Interviewer: What surface of the target does the binder cover?

Designer: It covers a patch of beta strands and adjoining loops on a T9SS type A sorting domain-containing protein from a Balneolaceae bacterium. All structures and binding effects here are inferred by computation, not observed.

Interviewer: The target sequence is: MLKFSAGGEFLYAATQGEGVFRYQLREVVTTSTEPSLDVPKQIRLNQNYPNPFNPSTVIRYSLAQAAMVQLEVFDTSGRKVATLVHRHKAAGEHTVTFDASKLSSGIYLYKLNANGHQISRKMTLVK

The starting minibinder is: ELYADPDLIIRREPDGDYHVRVELYLGNSRGRPVAEMEYDPSTDTYISYRYARGVPRRLRREALRILRRAIEFAKRVIEELRRQQ

Modelled complex:
Amino acid sequence: MLKFSAGGEFLYAATQGEGVFRYQLREVVTTSTEPSLDVPKQIRLNQNYPNPFNPSTVIRYSLAQAAMVQLEVFDTSGRKVATLVHRHKAAGEHTVTFDASKLSSGIYLYKLNANGHQISRKMTLVK
Amino acid sequence: ELYADPDLIIRREPDGDYHVRVELYLGNSRGRPVAEMEYDPSTDTYISYRYARGVPRRLRREALRILRRAIEFAKRVIEELRRQQ
């Protein structure tokens, strides 16, 4: 079933088992290309690079304020396979290298936990 | 046929609310995604679906399928994340 919102910018769809769909019209995003050394405004977890990776990848994250940080890696069944960071870190940008040489090819999740915020991302190991 | 591995971002705020974002890129481009979707698991609502200008209709349909599948994967991940609390 499809419905339009009163504002005309959304398309709603309700299907059994798939939830309600709401579509928004395309937006243009403008970004700065200049490097910045400013302290980040919010916690951020970047996509790992390279991705897919074999067997090492780099994970970058940023903190708006000093925090106790947990950065952990899980397989798709929810089993923790690595702890990459478990310590107090200052505000700013941080980098850690993950070596998955002992893990099987597949999908993994890396989860950043700091100051009650939690961000998870997916990465793909291809050996 | 478009075969890609969308980027998945699952965020949980301190109040416990989750938000899911999935982004699809062509090739190894890290500029602008060709399609993206946002999903609210607490209301089972797809908040938005957007795609880049000029993407052909056939590719838009394929991207929608891929992003919906990634959202279903994200739902399973969130269930596991909740069990770990």

How do they meet?

Designer: The binder's first strand pairs with the target strand carrying Gln118 and Ser120, while its helix lies against the target's Thr76, Leu109 and Lys111.

Interviewer: What does isoleucine in place of the binder's Pro6 do?

Designer: That design ranks far lower than the start, our baseline. Pro6, in a loop, makes a backbone hydrogen bond to the target's Lys122, and isoleucine yields no reliable pose. Proline's rigid ring may shape the entry to the first strand.

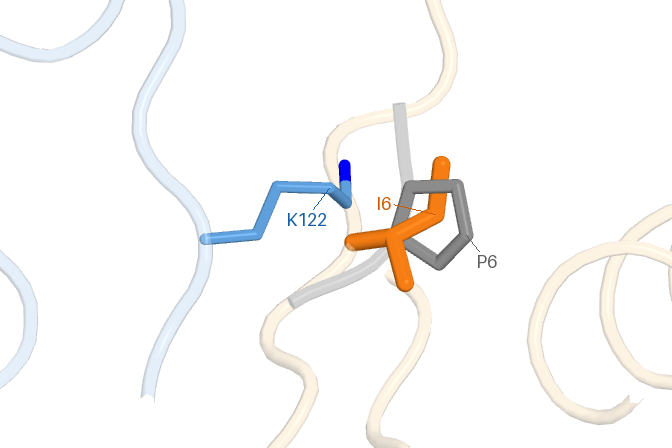
Isoleucine in place of Pro6, overlaid on the earlier pose, with the old side chain gray, the new one orange and the target's Lys122 blue. Only one of the repeated predictions is pictured each time, with dashes for its possible hydrogen bonds; the text follows the consensus of the predictions, so the two can differ.

Interviewer: And tryptophan in place of the binder's Ile47?

Designer: Predicted affinity is far lower. This fourth-strand residue has no consistent target contact, yet the complex becomes uncertain. The bulky ring may disturb the binder's own packing.

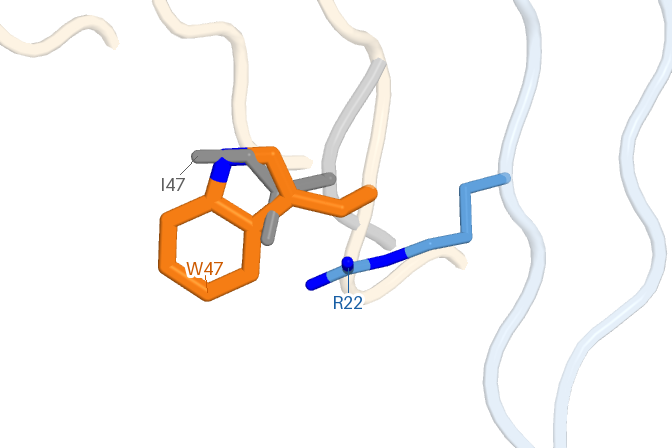
Tryptophan in place of Ile47, overlaid on the earlier pose, near the target's Arg22.

Interviewer: What about leucine in place of Arg68, in the binder's helix?

Designer: It is predicted to diminish binding sharply, leaving no dependable pose. Arg68 has no lasting hold on the target, so contacts don't explain this.

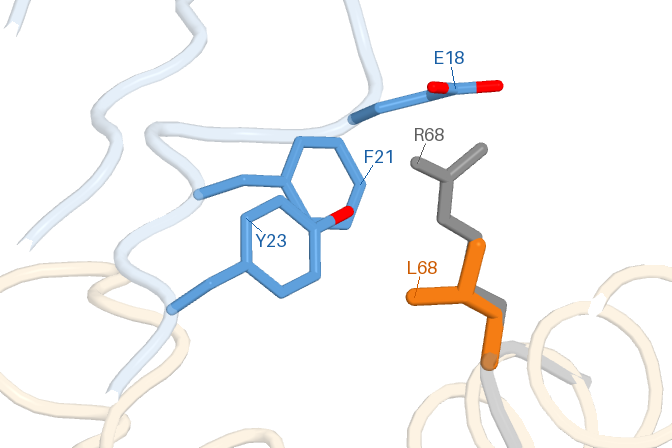
Leucine in place of Arg68, overlaid on the earlier pose, near the target's Glu18, Phe21 and Tyr23.

Interviewer: Glutamate in place of the binder's Arg12?

Designer: The design ranks far lower. Arg12, in the first strand, pairs backbone to backbone with the target's Gln118, and glutamate leaves the placement unresolved. Glutamate has the same backbone, so its charge or shorter reach may be responsible.

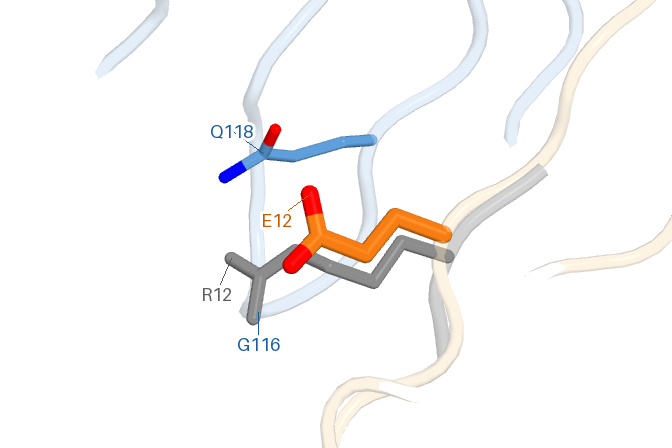
Glutamate in place of Arg12, with the target's Gly116 and Gln118.

Interviewer: And lysine in place of Arg12?

Designer: Predicted affinity is lower, though less drastically. Lysine keeps the backbone bond and rests against the target's Gln118, but the pose shifts. Retaining positive charge may limit the loss.

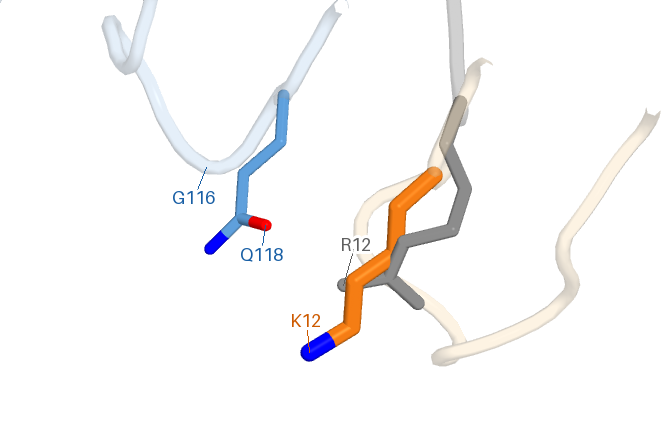
Lysine in place of Arg12, with the target's Gly116 and Gln118.

Interviewer: How does isoleucine in place of the binder's Leu64 fare?

Designer: It ranks lower. Neither residue contacts the target consistently, but the binder moves. Isoleucine branches close to the backbone, which may suit this helix less well.

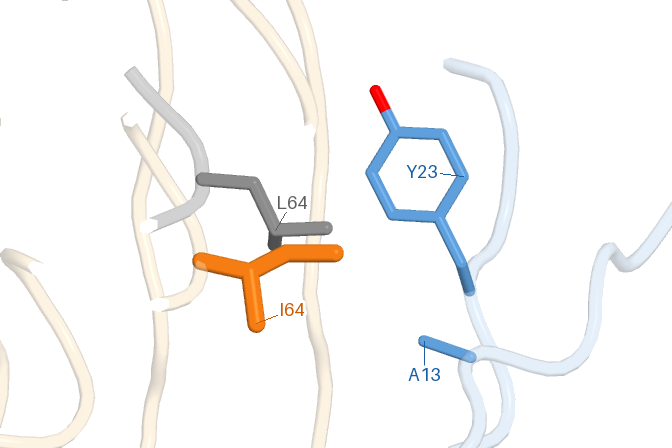
Isoleucine in place of Leu64, near the target's Ala13 and Tyr23.

Interviewer: Aspartate in place of the binder's Pro6?

Designer: This mutation is predicted to diminish binding greatly. Aspartate could in principle attract the target's Lys122, but no trustworthy pose emerges. As with isoleucine, losing proline's rigidity may be the cost.

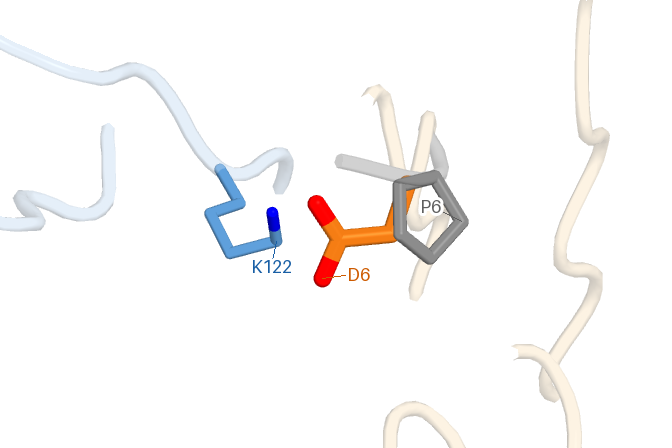
Aspartate in place of Pro6, overlaid on the earlier pose, with the target's Lys122.

Interviewer: What about tyrosine in place of the binder's Leu81?

Designer: It is predicted to boost binding greatly, and this design becomes the baseline. Leucine, late in the helix, only grazes the target's Lys111, Gln118 and Ser120. In a shifted pose, tyrosine lies against Lys111 and Ser120 and hydrogen bonds to Ser120. Its longer ring and hydroxyl probably suit this partly polar patch.

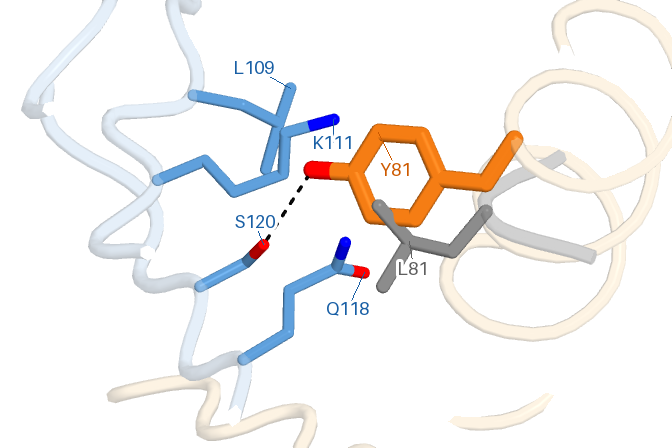
Tyrosine in place of Leu81, with the target's Leu109, Lys111, Gln118 and Ser120.

Interviewer: With Tyr81 kept, what does glutamate in place of the binder's Arg68 do?

Designer: Predicted affinity is far lower. In this baseline Arg68 brushes the target's Ala14 and Thr15, while glutamate gives no reliable pose. Such light contacts hardly account for the drop.

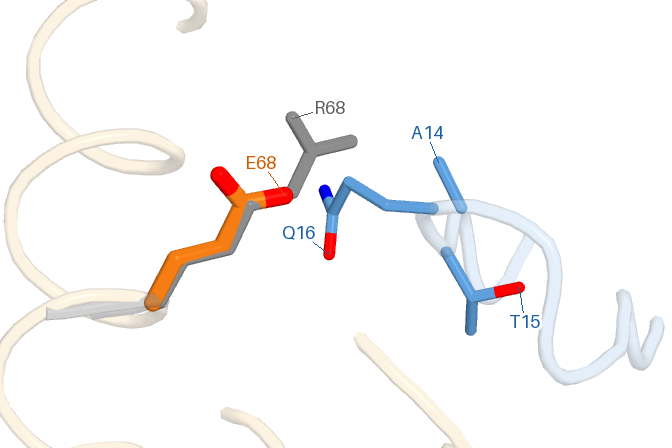
Glutamate in place of Arg68, overlaid on the earlier pose, near the target's Ala14, Thr15 and Gln16.

Interviewer: Serine in place of the binder's Met37?

Designer: The ranking is about the same, so the baseline stays. Neither residue holds the target from this third-strand position. As the pose shifts, the binder's Tyr3 hydrogen bonds to the backbone of the target's Asn51 and its Tyr51 meets the target's Phe21, while its Glu80 leaves the target's Ser77.

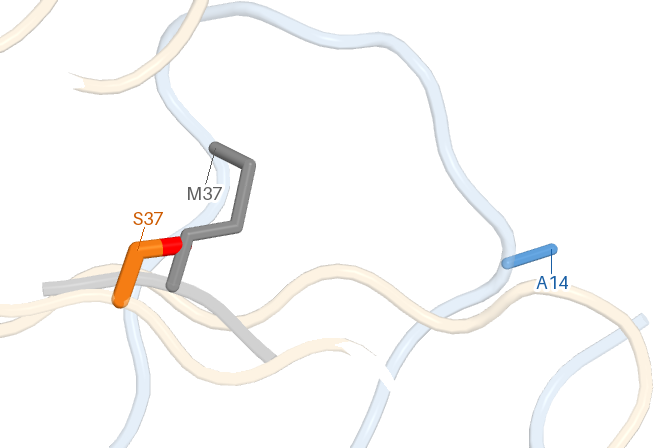
Serine in place of Met37, near the target's Ala14.

Interviewer: And lysine in place of the binder's Arg12 on this baseline?

Designer: Predicted affinity is essentially unchanged, and arginine stays. Both residues pair with the backbone of the target's Gln118 and rest against that residue, although the pose differs. Lysine ranked lower alongside Leu81, so its effect seems to depend on context.

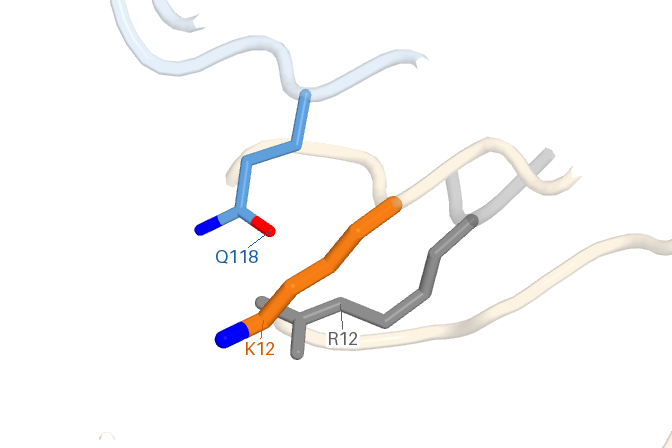
Lysine in place of Arg12, with the target's Gln118.

Interviewer: Glutamate in place of the binder's Asp44?

Designer: It ranks about level and isn't kept. Asp44, in the fourth strand, sits against the target's similarly charged Glu18, whereas glutamate has no regular contact. Relieved repulsion may offset the lost packing.

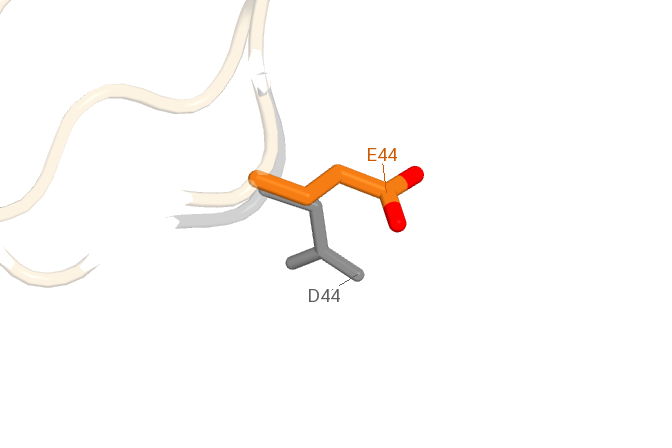
Glutamate in place of Asp44, with the old binder overlaid on the new pose and no target residue close enough to draw.

Interviewer: Tryptophan in place of the binder's Arg50?

Designer: That design ranks far lower, with no settled pose. Arg50, also in the fourth strand, has no stable target contact in this baseline, so the interface offers no clear explanation.

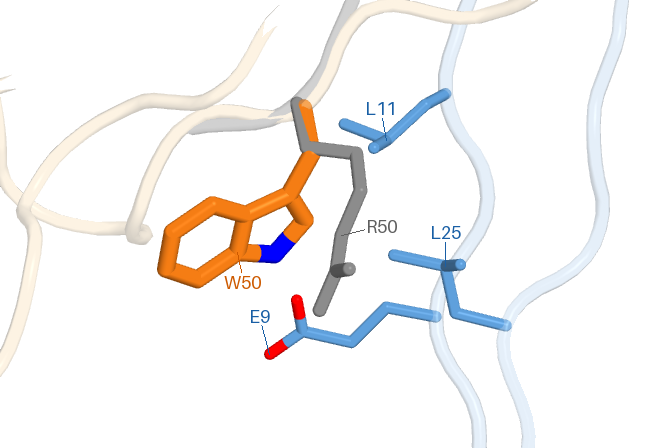
Tryptophan in place of Arg50, overlaid on the earlier pose, near the target's Glu9, Leu11 and Leu25.

Interviewer: Valine in place of the binder's Arg68?

Designer: Predicted affinity is again far lower. Arginine's faint contact with the target's Ala14 and Thr15 gives way to an uncertain complex. Since leucine and glutamate also rank far lower, its long, positive side chain may support the binder's own structure.

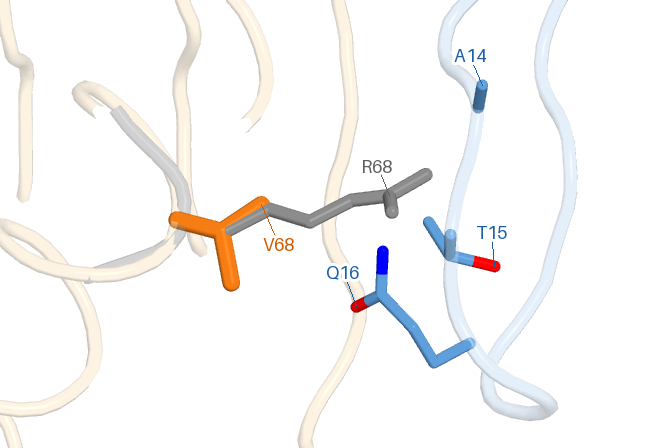
Valine in place of Arg68, overlaid on the earlier pose, near the target's Ala14, Thr15 and Gln16.

Interviewer: What about glutamate in place of the binder's Ile9?

Designer: It ranks higher and joins Tyr81 in the baseline. Isoleucine, in the first strand, simply leans on the target's Arg121. Glutamate keeps that contact, reaches the target's Ile119 and forms a salt bridge with Arg121, the likely source of the gain.

The pose also shifts. The binder's Asp5 hydrogen bonds to the target's Asn51, and its Arg11 to the backbone of the target's Ile43. Less favorably, its Arg50 nears the target's positive Arg22, and its Glu80 loses the target's Ser77.

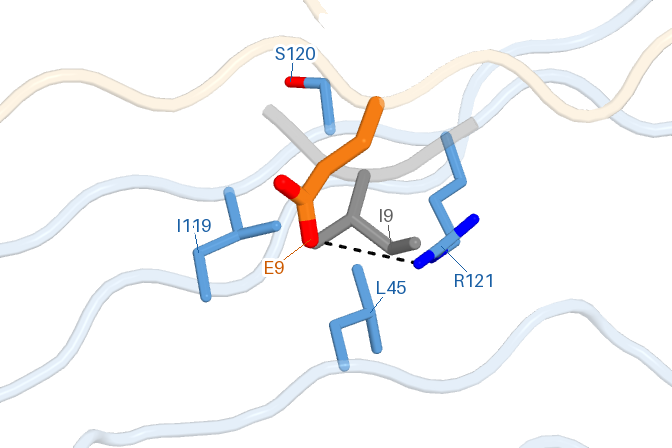
Glutamate in place of Ile9, with the target's Leu45, Ile119, Ser120 and Arg121.

Interviewer: And arginine in place of that Glu9?

Designer: It is predicted to diminish binding severely, with no credible pose. Glutamate's salt bridge partner, the target's Arg121, would now face a like charge. The order of glutamate, then isoleucine, then arginine fits a preference for negative charge.

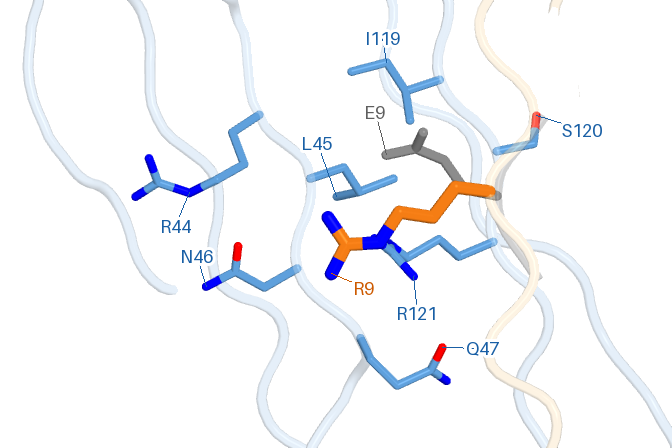
Arginine in place of Glu9, overlaid on the earlier pose, with target residues including Gln47, Ile119 and Arg121.

Interviewer: What does isoleucine in place of the binder's Pro6 do on this baseline?

Designer: It ranks far lower here too. Proline's backbone bond to the target's Lys122 gives way to an unresolved pose, suggesting the loop still needs its rigidity.

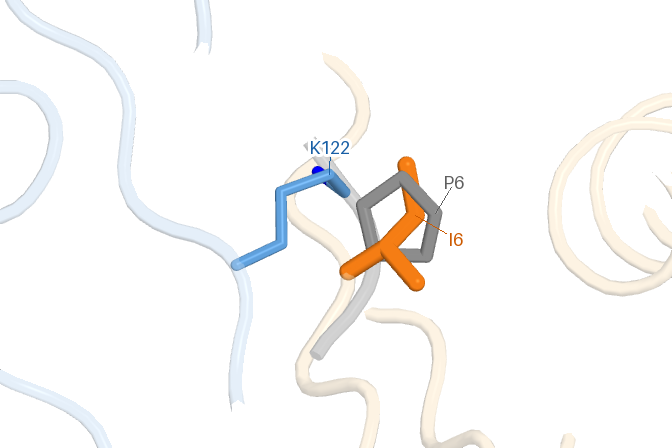
Isoleucine in place of Pro6, overlaid on the earlier pose, with the target's Lys122.

Interviewer: Which design is best overall?

Designer: The one carrying Tyr81 and Glu9. It ranks far higher than the start, and its interface is predicted with confidence. Its sequence is: ELYADPDLEIRREPDGDYHVRVELYLGNSRGRPVAEMEYDPSTDTYISYRYARGVPRRLRREALRILRRAIEFAKRVIEEYRRQQ

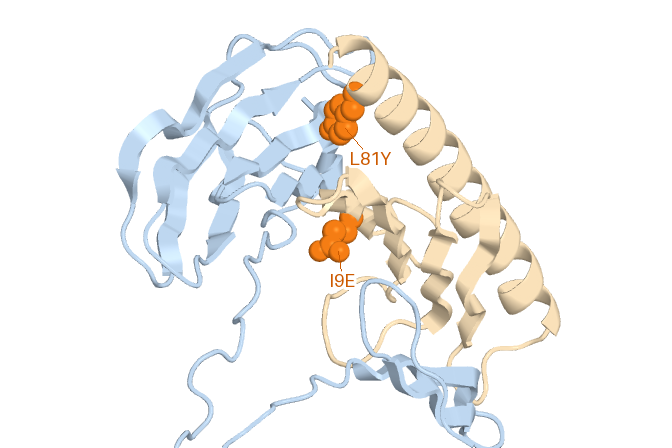
The final complex, with the target pale blue, the binder pale orange and the mutated side chains as orange spheres.

Interviewer: So what does this target want from a binder?

Designer: The predictions favor a strand whose Ile10 and Arg12 pair with the backbone of the target's Ser120 and Gln118. They favor acidic side chains facing the target's positive ones: Glu9 at Arg121, Asp5 at Lys122 and Glu38 at Arg22, though only Glu9 was varied. On the binder's helix, hydrophobic Phe73 and Val77 cover the target's Leu109, and position 81 prefers tyrosine, an aromatic ring able to hydrogen bond to the target's Ser120.

Within the binder, the predictions favor keeping Pro6, Leu64 and Arg68. They disfavor positive charge at position 9, negative charge at 12, and tryptophan at 47 or 50.